# Ranking nanobody variants against a cupin barrel protein

A tryptophan in a loop near the N terminus is the landmark of this site on the Cupin 2 conserved barrel domain-containing protein from Bdellovibrionales. Every complex described here is a computed model, and every outcome is a prediction drawn from it, not a measurement.

Target sequence: MKITRWTAEIPPSKNILIQLIQAEGLDYSEIEIKSGLKLTNNRTQLREFIQIVSGELIFNLSGTQFALRAGDKLELPPNTLYSYSNLKNESCLFLNSKTI

Starting nanobody: EVQLVESGGGVVQPGRSLRLSCAASGFTFRKSLLHWVRQAPGKGLEWIGWIYANGGTDYNPSLKSLVTISRDDSTNTLYLQMNSLRAEDTAIYYCARLYTDDDGDLIDYWGKGTLVTVSS

The nanobody's CDR3 runs along target residues Thr4 to Glu9, which include that tryptophan, Trp6. Its framework meets target Ile10, while CDR1 and CDR2 face the target helix bearing Asn15, Ile16 and Gln19. Below, residues belong to the nanobody unless marked as the target's. Each mutant is made from the current lead, initially the starting nanobody, and compared with it.

1. L98S with D105E ranks far worse. In the starting CDR3, Leu98 rests against target Trp6, and Asp105 hydrogen-bonds to the backbone of target Arg5. The mutant cannot be placed reliably, but serine probably gives up hydrophobic contact, and the longer glutamate may misalign the bond.

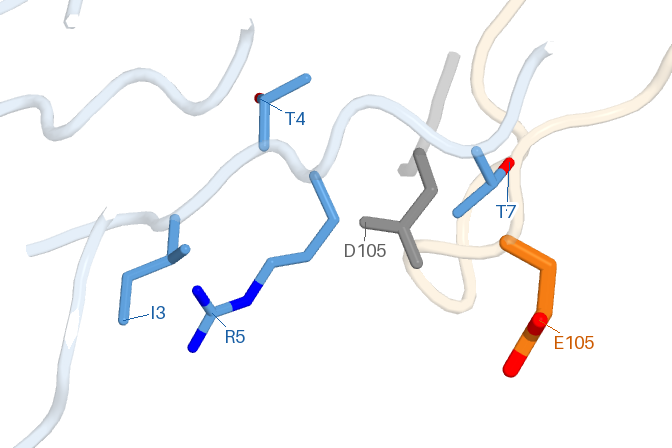
D105E overlaid on the earlier pose, with the old side chain gray, the new one orange, and target Ile3, Thr4, Arg5 and Thr7 blue. In every panel, a dashed line is a polar contact in that particular model; some don't hold up in repeat predictions, and the text doesn't count them.

2. D58I with L106R is strongly disfavored by the calculation. Asp58 in CDR2 touches target Asn15. Leu106 in CDR3 lies against target Thr4 and Trp6 while its main chain pairs with that of target Arg5, Thr7 and Ala8. No dependable complex emerges; a charge beside the tryptophan and a hydrophobe beside the asparagine may both be mismatched.

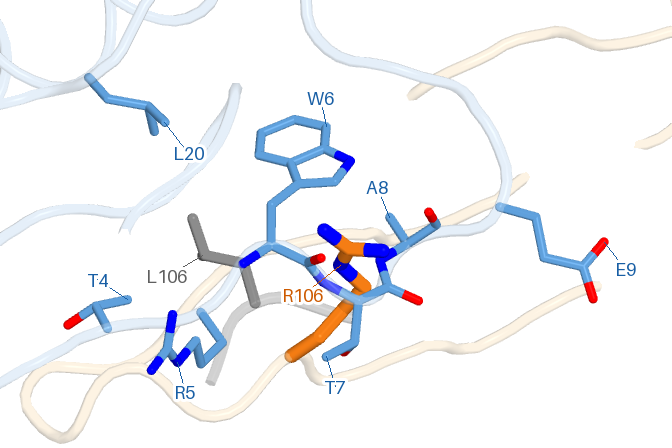
L106R overlaid on the earlier pose, near target Thr4, Trp6 and Leu20.

3. Y52S, I107H and D108L together rank worse. Tyr52 in CDR2 covers target Ile16 and Gln19. In CDR3, Ile107 only grazes the target, whereas Asp108 hydrogen-bonds to the backbone of target Glu9. The new geometry is uncertain, but serine likely covers less of the helix, and a leucine side chain cannot form that bond.

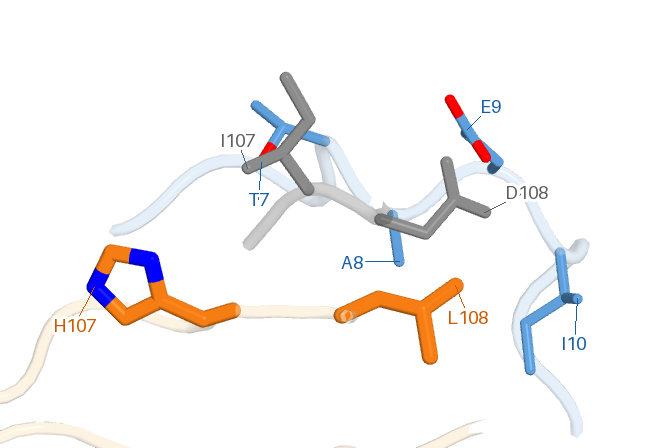
D108L and I107H beside target Thr7 to Ile10.

4. L106W with I107R is expected to enhance affinity and becomes the current lead. Trp106 keeps the main-chain pairing and the contact with target Trp6, exchanging target Thr4 for Leu20. Arg107 remains peripheral, while Asp108 gains contact with target Glu9. The larger ring plausibly helps by bridging loop and helix, though either replacement could contribute.

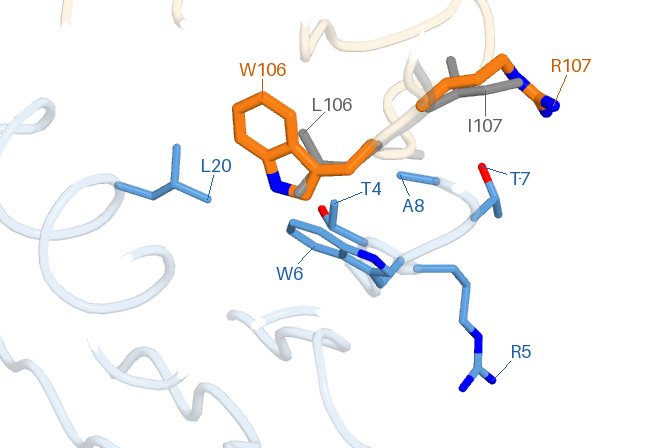
L106W and I107R with target Thr4 to Ala8 and Leu20.

5. Combining R107S and D108G ranks far worse. Position 107 skims target Thr7 and Ala8 with either side chain. Asp108, however, lies against target Ala8 and Glu9 and hydrogen-bonds to the backbone of target Glu9 and Ile10, whereas glycine retains only a faint touch on target Ala8. Losing the carboxylate is the likelier cause.

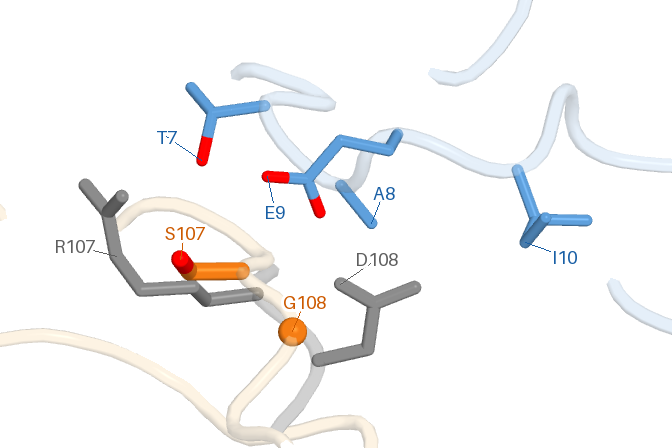
D108G and R107S beside target Thr7 to Ile10.

6. W106I with D108E is expected to reduce affinity sharply. The model settles on no clear arrangement. Isoleucine may fall short of target Leu20, and glutamate, despite keeping the charge, may be too long for the backbone bonds that Asp108 makes.

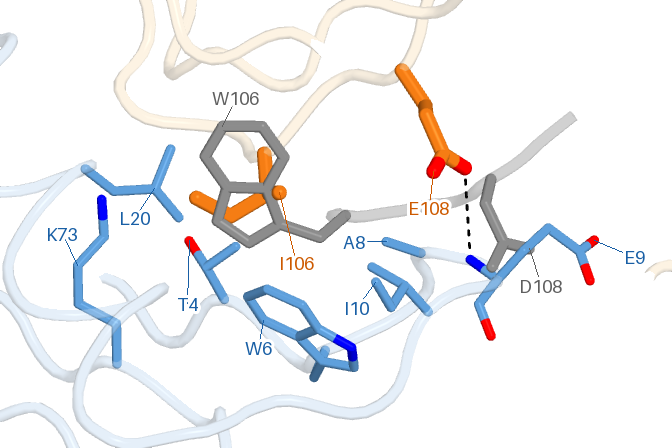
W106I and D108E near target Trp6, Glu9, Ile10, Leu20 and Lys73.

7. The calculation strongly disfavors W50F, Y52N and D108H together. In the current lead's CDR2, Trp50 contacts target Ile10 and Ile16, and Tyr52 meets target Gln19. With no trustworthy structure, one can only infer that smaller side chains thin this coverage and that histidine substitutes poorly for the carboxylate.

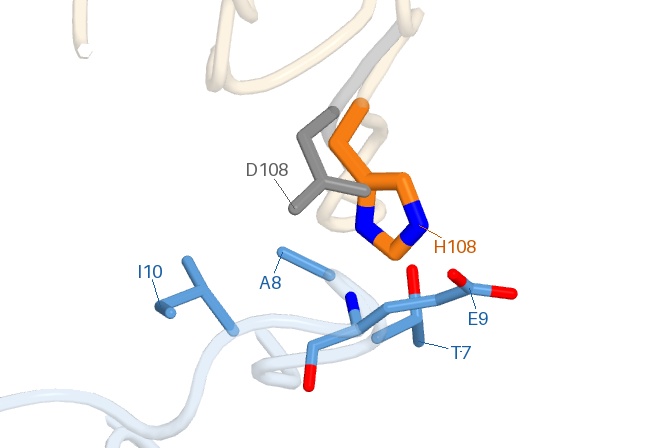
D108H overlaid on the earlier pose, beside target Thr7 to Ile10.

8. G104Y, D105F and W106H rank far worse as a set. Gly104 in CDR3 barely reaches target Thr4, and the mutant's placement is unresolved. Tyrosine might restrict the loop's shape, phenylalanine cannot reproduce the Asp105 bond to target Arg5, and histidine offers target Trp6 and Leu20 less hydrophobic surface.

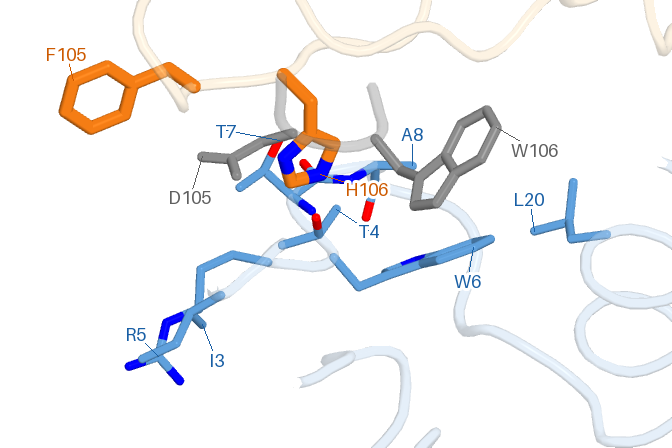
W106H and D105F overlaid on the earlier pose, near target Arg5, Trp6 and Leu20.

9. Y52L, G56F and W106L are favored by the calculation, and all enter the current lead. Leu52 touches target Ile16 as well as Gln19. Phe56 in CDR2 also leans on target Gln19, where glycine had no lasting contact. Leu106 loses target Leu20 but preserves the backbone bonds and the contact with target Trp6. Broader coverage of the helix may outweigh that loss.

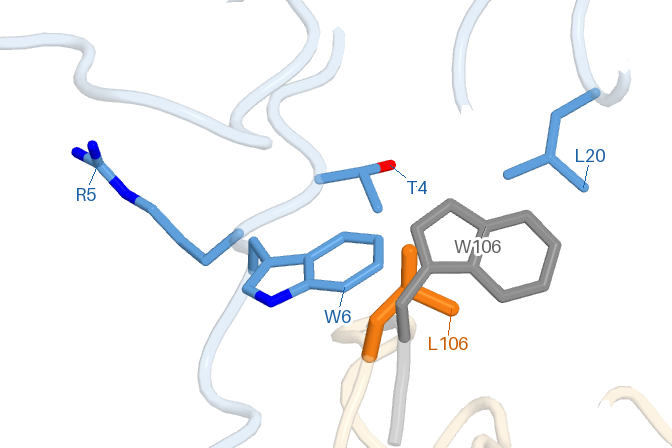
W106L with target Thr4, Arg5, Trp6 and Leu20.

10. With L98Y, G104S and D108S, predicted affinity falls steeply. No binding mode is well defined. Tyrosine may be too bulky where Leu98 meets target Trp6, and Ser108 may not reach the backbone of target Glu9. The marginal contact at 104 offers little explanation.

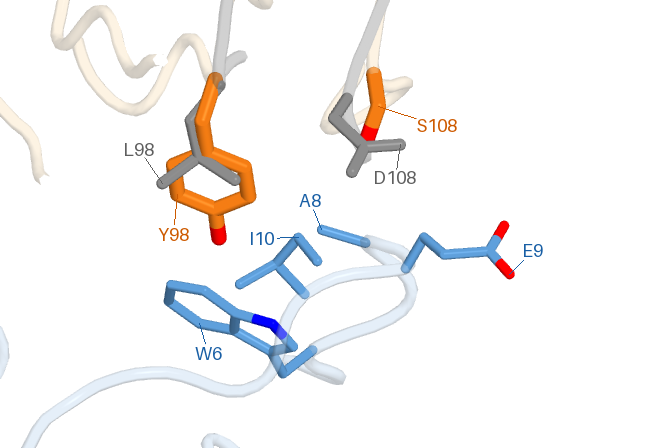
L98Y and D108S overlaid on the earlier pose, near target Trp6 and Ala8 to Ile10.

11. The L33P, L52P and D108G mutant ranks far worse. Leu33 in CDR1 only brushes target Ile16 and Leu20, while Leu52 sits against the same helix. The modelled complex is unreliable, but prolines could distort both CDRs, and glycine again removes the carboxylate that holds target Glu9.

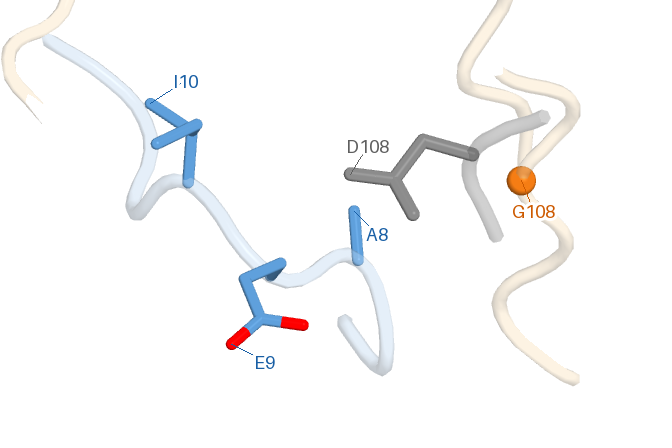
D108G overlaid on the earlier pose, beside target Ala8 to Ile10.

12. L33N, L106F and R107K are heavily disfavored by the calculation. Asparagine brings a polar group toward target Ile16 and Leu20, which may be costly. The other replacements look mild, since position 106 accepts both leucine and tryptophan. Without a credible structure, the cause stays open.

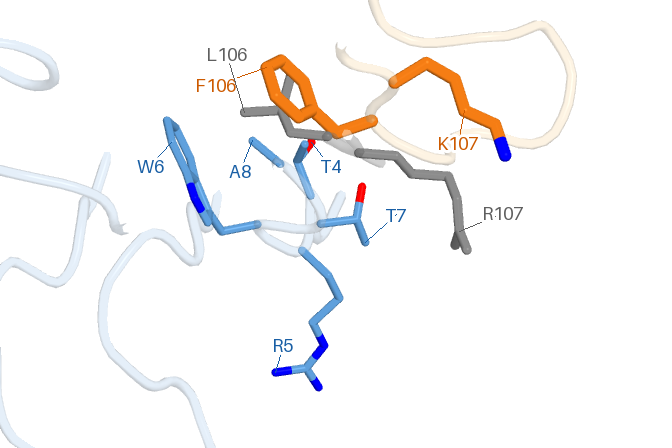
L106F and R107K along target Thr4 to Ala8.

13. L52E, F56S and L106N are expected to reduce affinity greatly. All three exchange hydrophobic side chains for polar ones: Leu52 and Phe56 at the target helix, Leu106 at target Trp6. Lost nonpolar contact is a reasonable explanation, although the new contacts cannot be assigned.

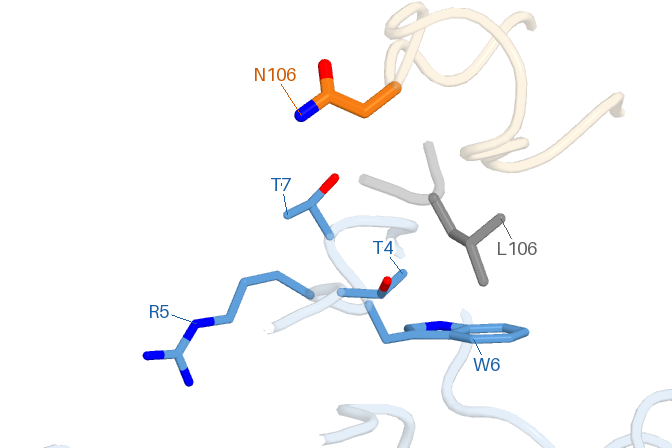
L106N overlaid on the earlier pose, along target Thr4 to Thr7.

14. G104T, L106F and R107K rank far worse together. Gly104 and Arg107 hardly touch the target, and the mutant has no clear placement, so contacts do not explain the drop. The pair shared with mutant 12 comes under suspicion, but threonine could also disturb a turn that glycine permits.

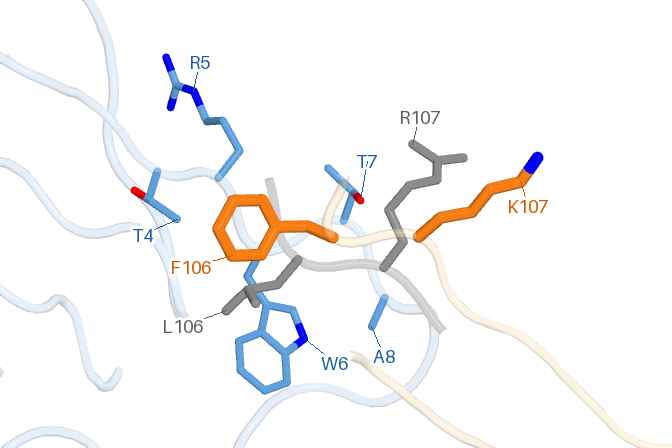
L106F and R107K overlaid on the earlier pose, along target Thr4 to Ala8.

15. L52Y, T100L and L106W rank better and give the new current lead. Tyr52 keeps target Gln19 and trades target Ile16 for Ala23. Trp106 regains target Leu20, and Leu100 in CDR3 just reaches target Thr4, where threonine made no steady contact. Elsewhere, Trp50 gains target Asn15 and Gln19, and Asn54 hydrogen-bonds to target Gln19. In exchange, Leu45 leaves target Ile10, Trp50 leaves target Trp6, and Asp58 loses a hydrogen bond to target Ser13. Closer engagement of the helix may explain the net gain.

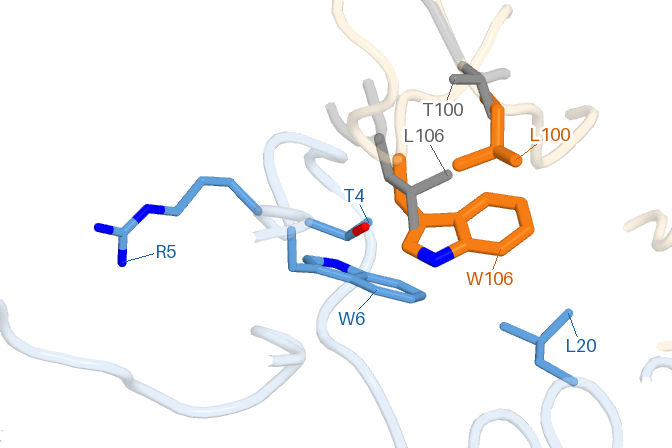
L106W and T100L with target Thr4, Arg5, Trp6 and Leu20.

16. Y52L, W106I and R107S are disfavored by the calculation, so the current lead stands. Leu52 loses target Ala23, and Ile106 loses target Leu20 while keeping its backbone bonds. Trp50 parts from target Asn15, and Asn54 no longer bonds to target Gln19. Ser107 adds a hydrogen bond to target Thr7, apparently too little to offset the lost helix contacts.

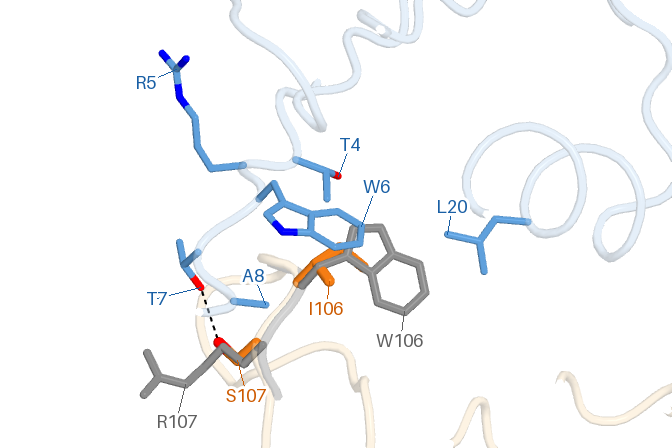
W106I and R107S with target Thr4 to Ala8 and Leu20.

The best design overall is mutant 15, which ranks far better than the start and has a confidently predicted interface. It carries G56F, T100L, L106W and I107R.

Final sequence: EVQLVESGGGVVQPGRSLRLSCAASGFTFRKSLLHWVRQAPGKGLEWIGWIYANGFTDYNPSLKSLVTISRDDSTNTLYLQMNSLRAEDTAIYYCARLYLDDDGDWRDYWGKGTLVTVSS

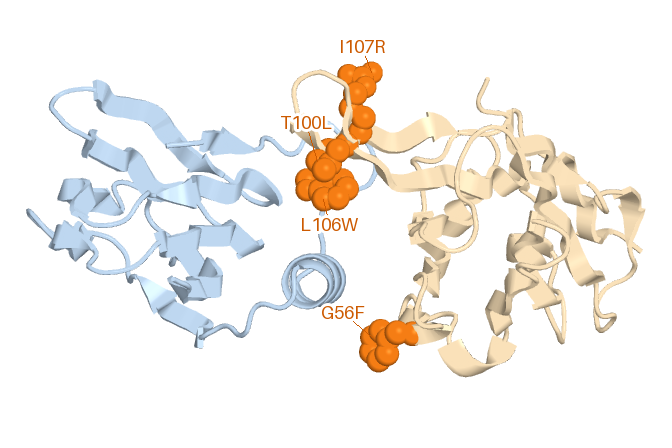
The final complex, with the target pale blue, the nanobody pale orange, and side chains that differ from the start as orange spheres.

The predictions favor a binder that holds the target's loop and helix together. Along the loop, they favor main-chain pairing at 106, flanked by aspartates at 105 and 108 that hydrogen-bond to the target backbone. Leucine at 98 and tryptophan or leucine at 106 suit target Trp6, with tryptophan also reaching target Leu20. On the helix, aromatic residues at 50, 52 and 56 gather around target Gln19, though leucine can serve at 52. His35, Val37 and Trp110, never varied, meet target Ile10.

The calculation disfavors mutants that replace either aspartate, Leu98 or Gly104, put polar residues or proline at 33 or 52, or bring polar residues, isoleucine or phenylalanine to 106. Because every mutant combines replacements, these preferences for individual positions remain inferences.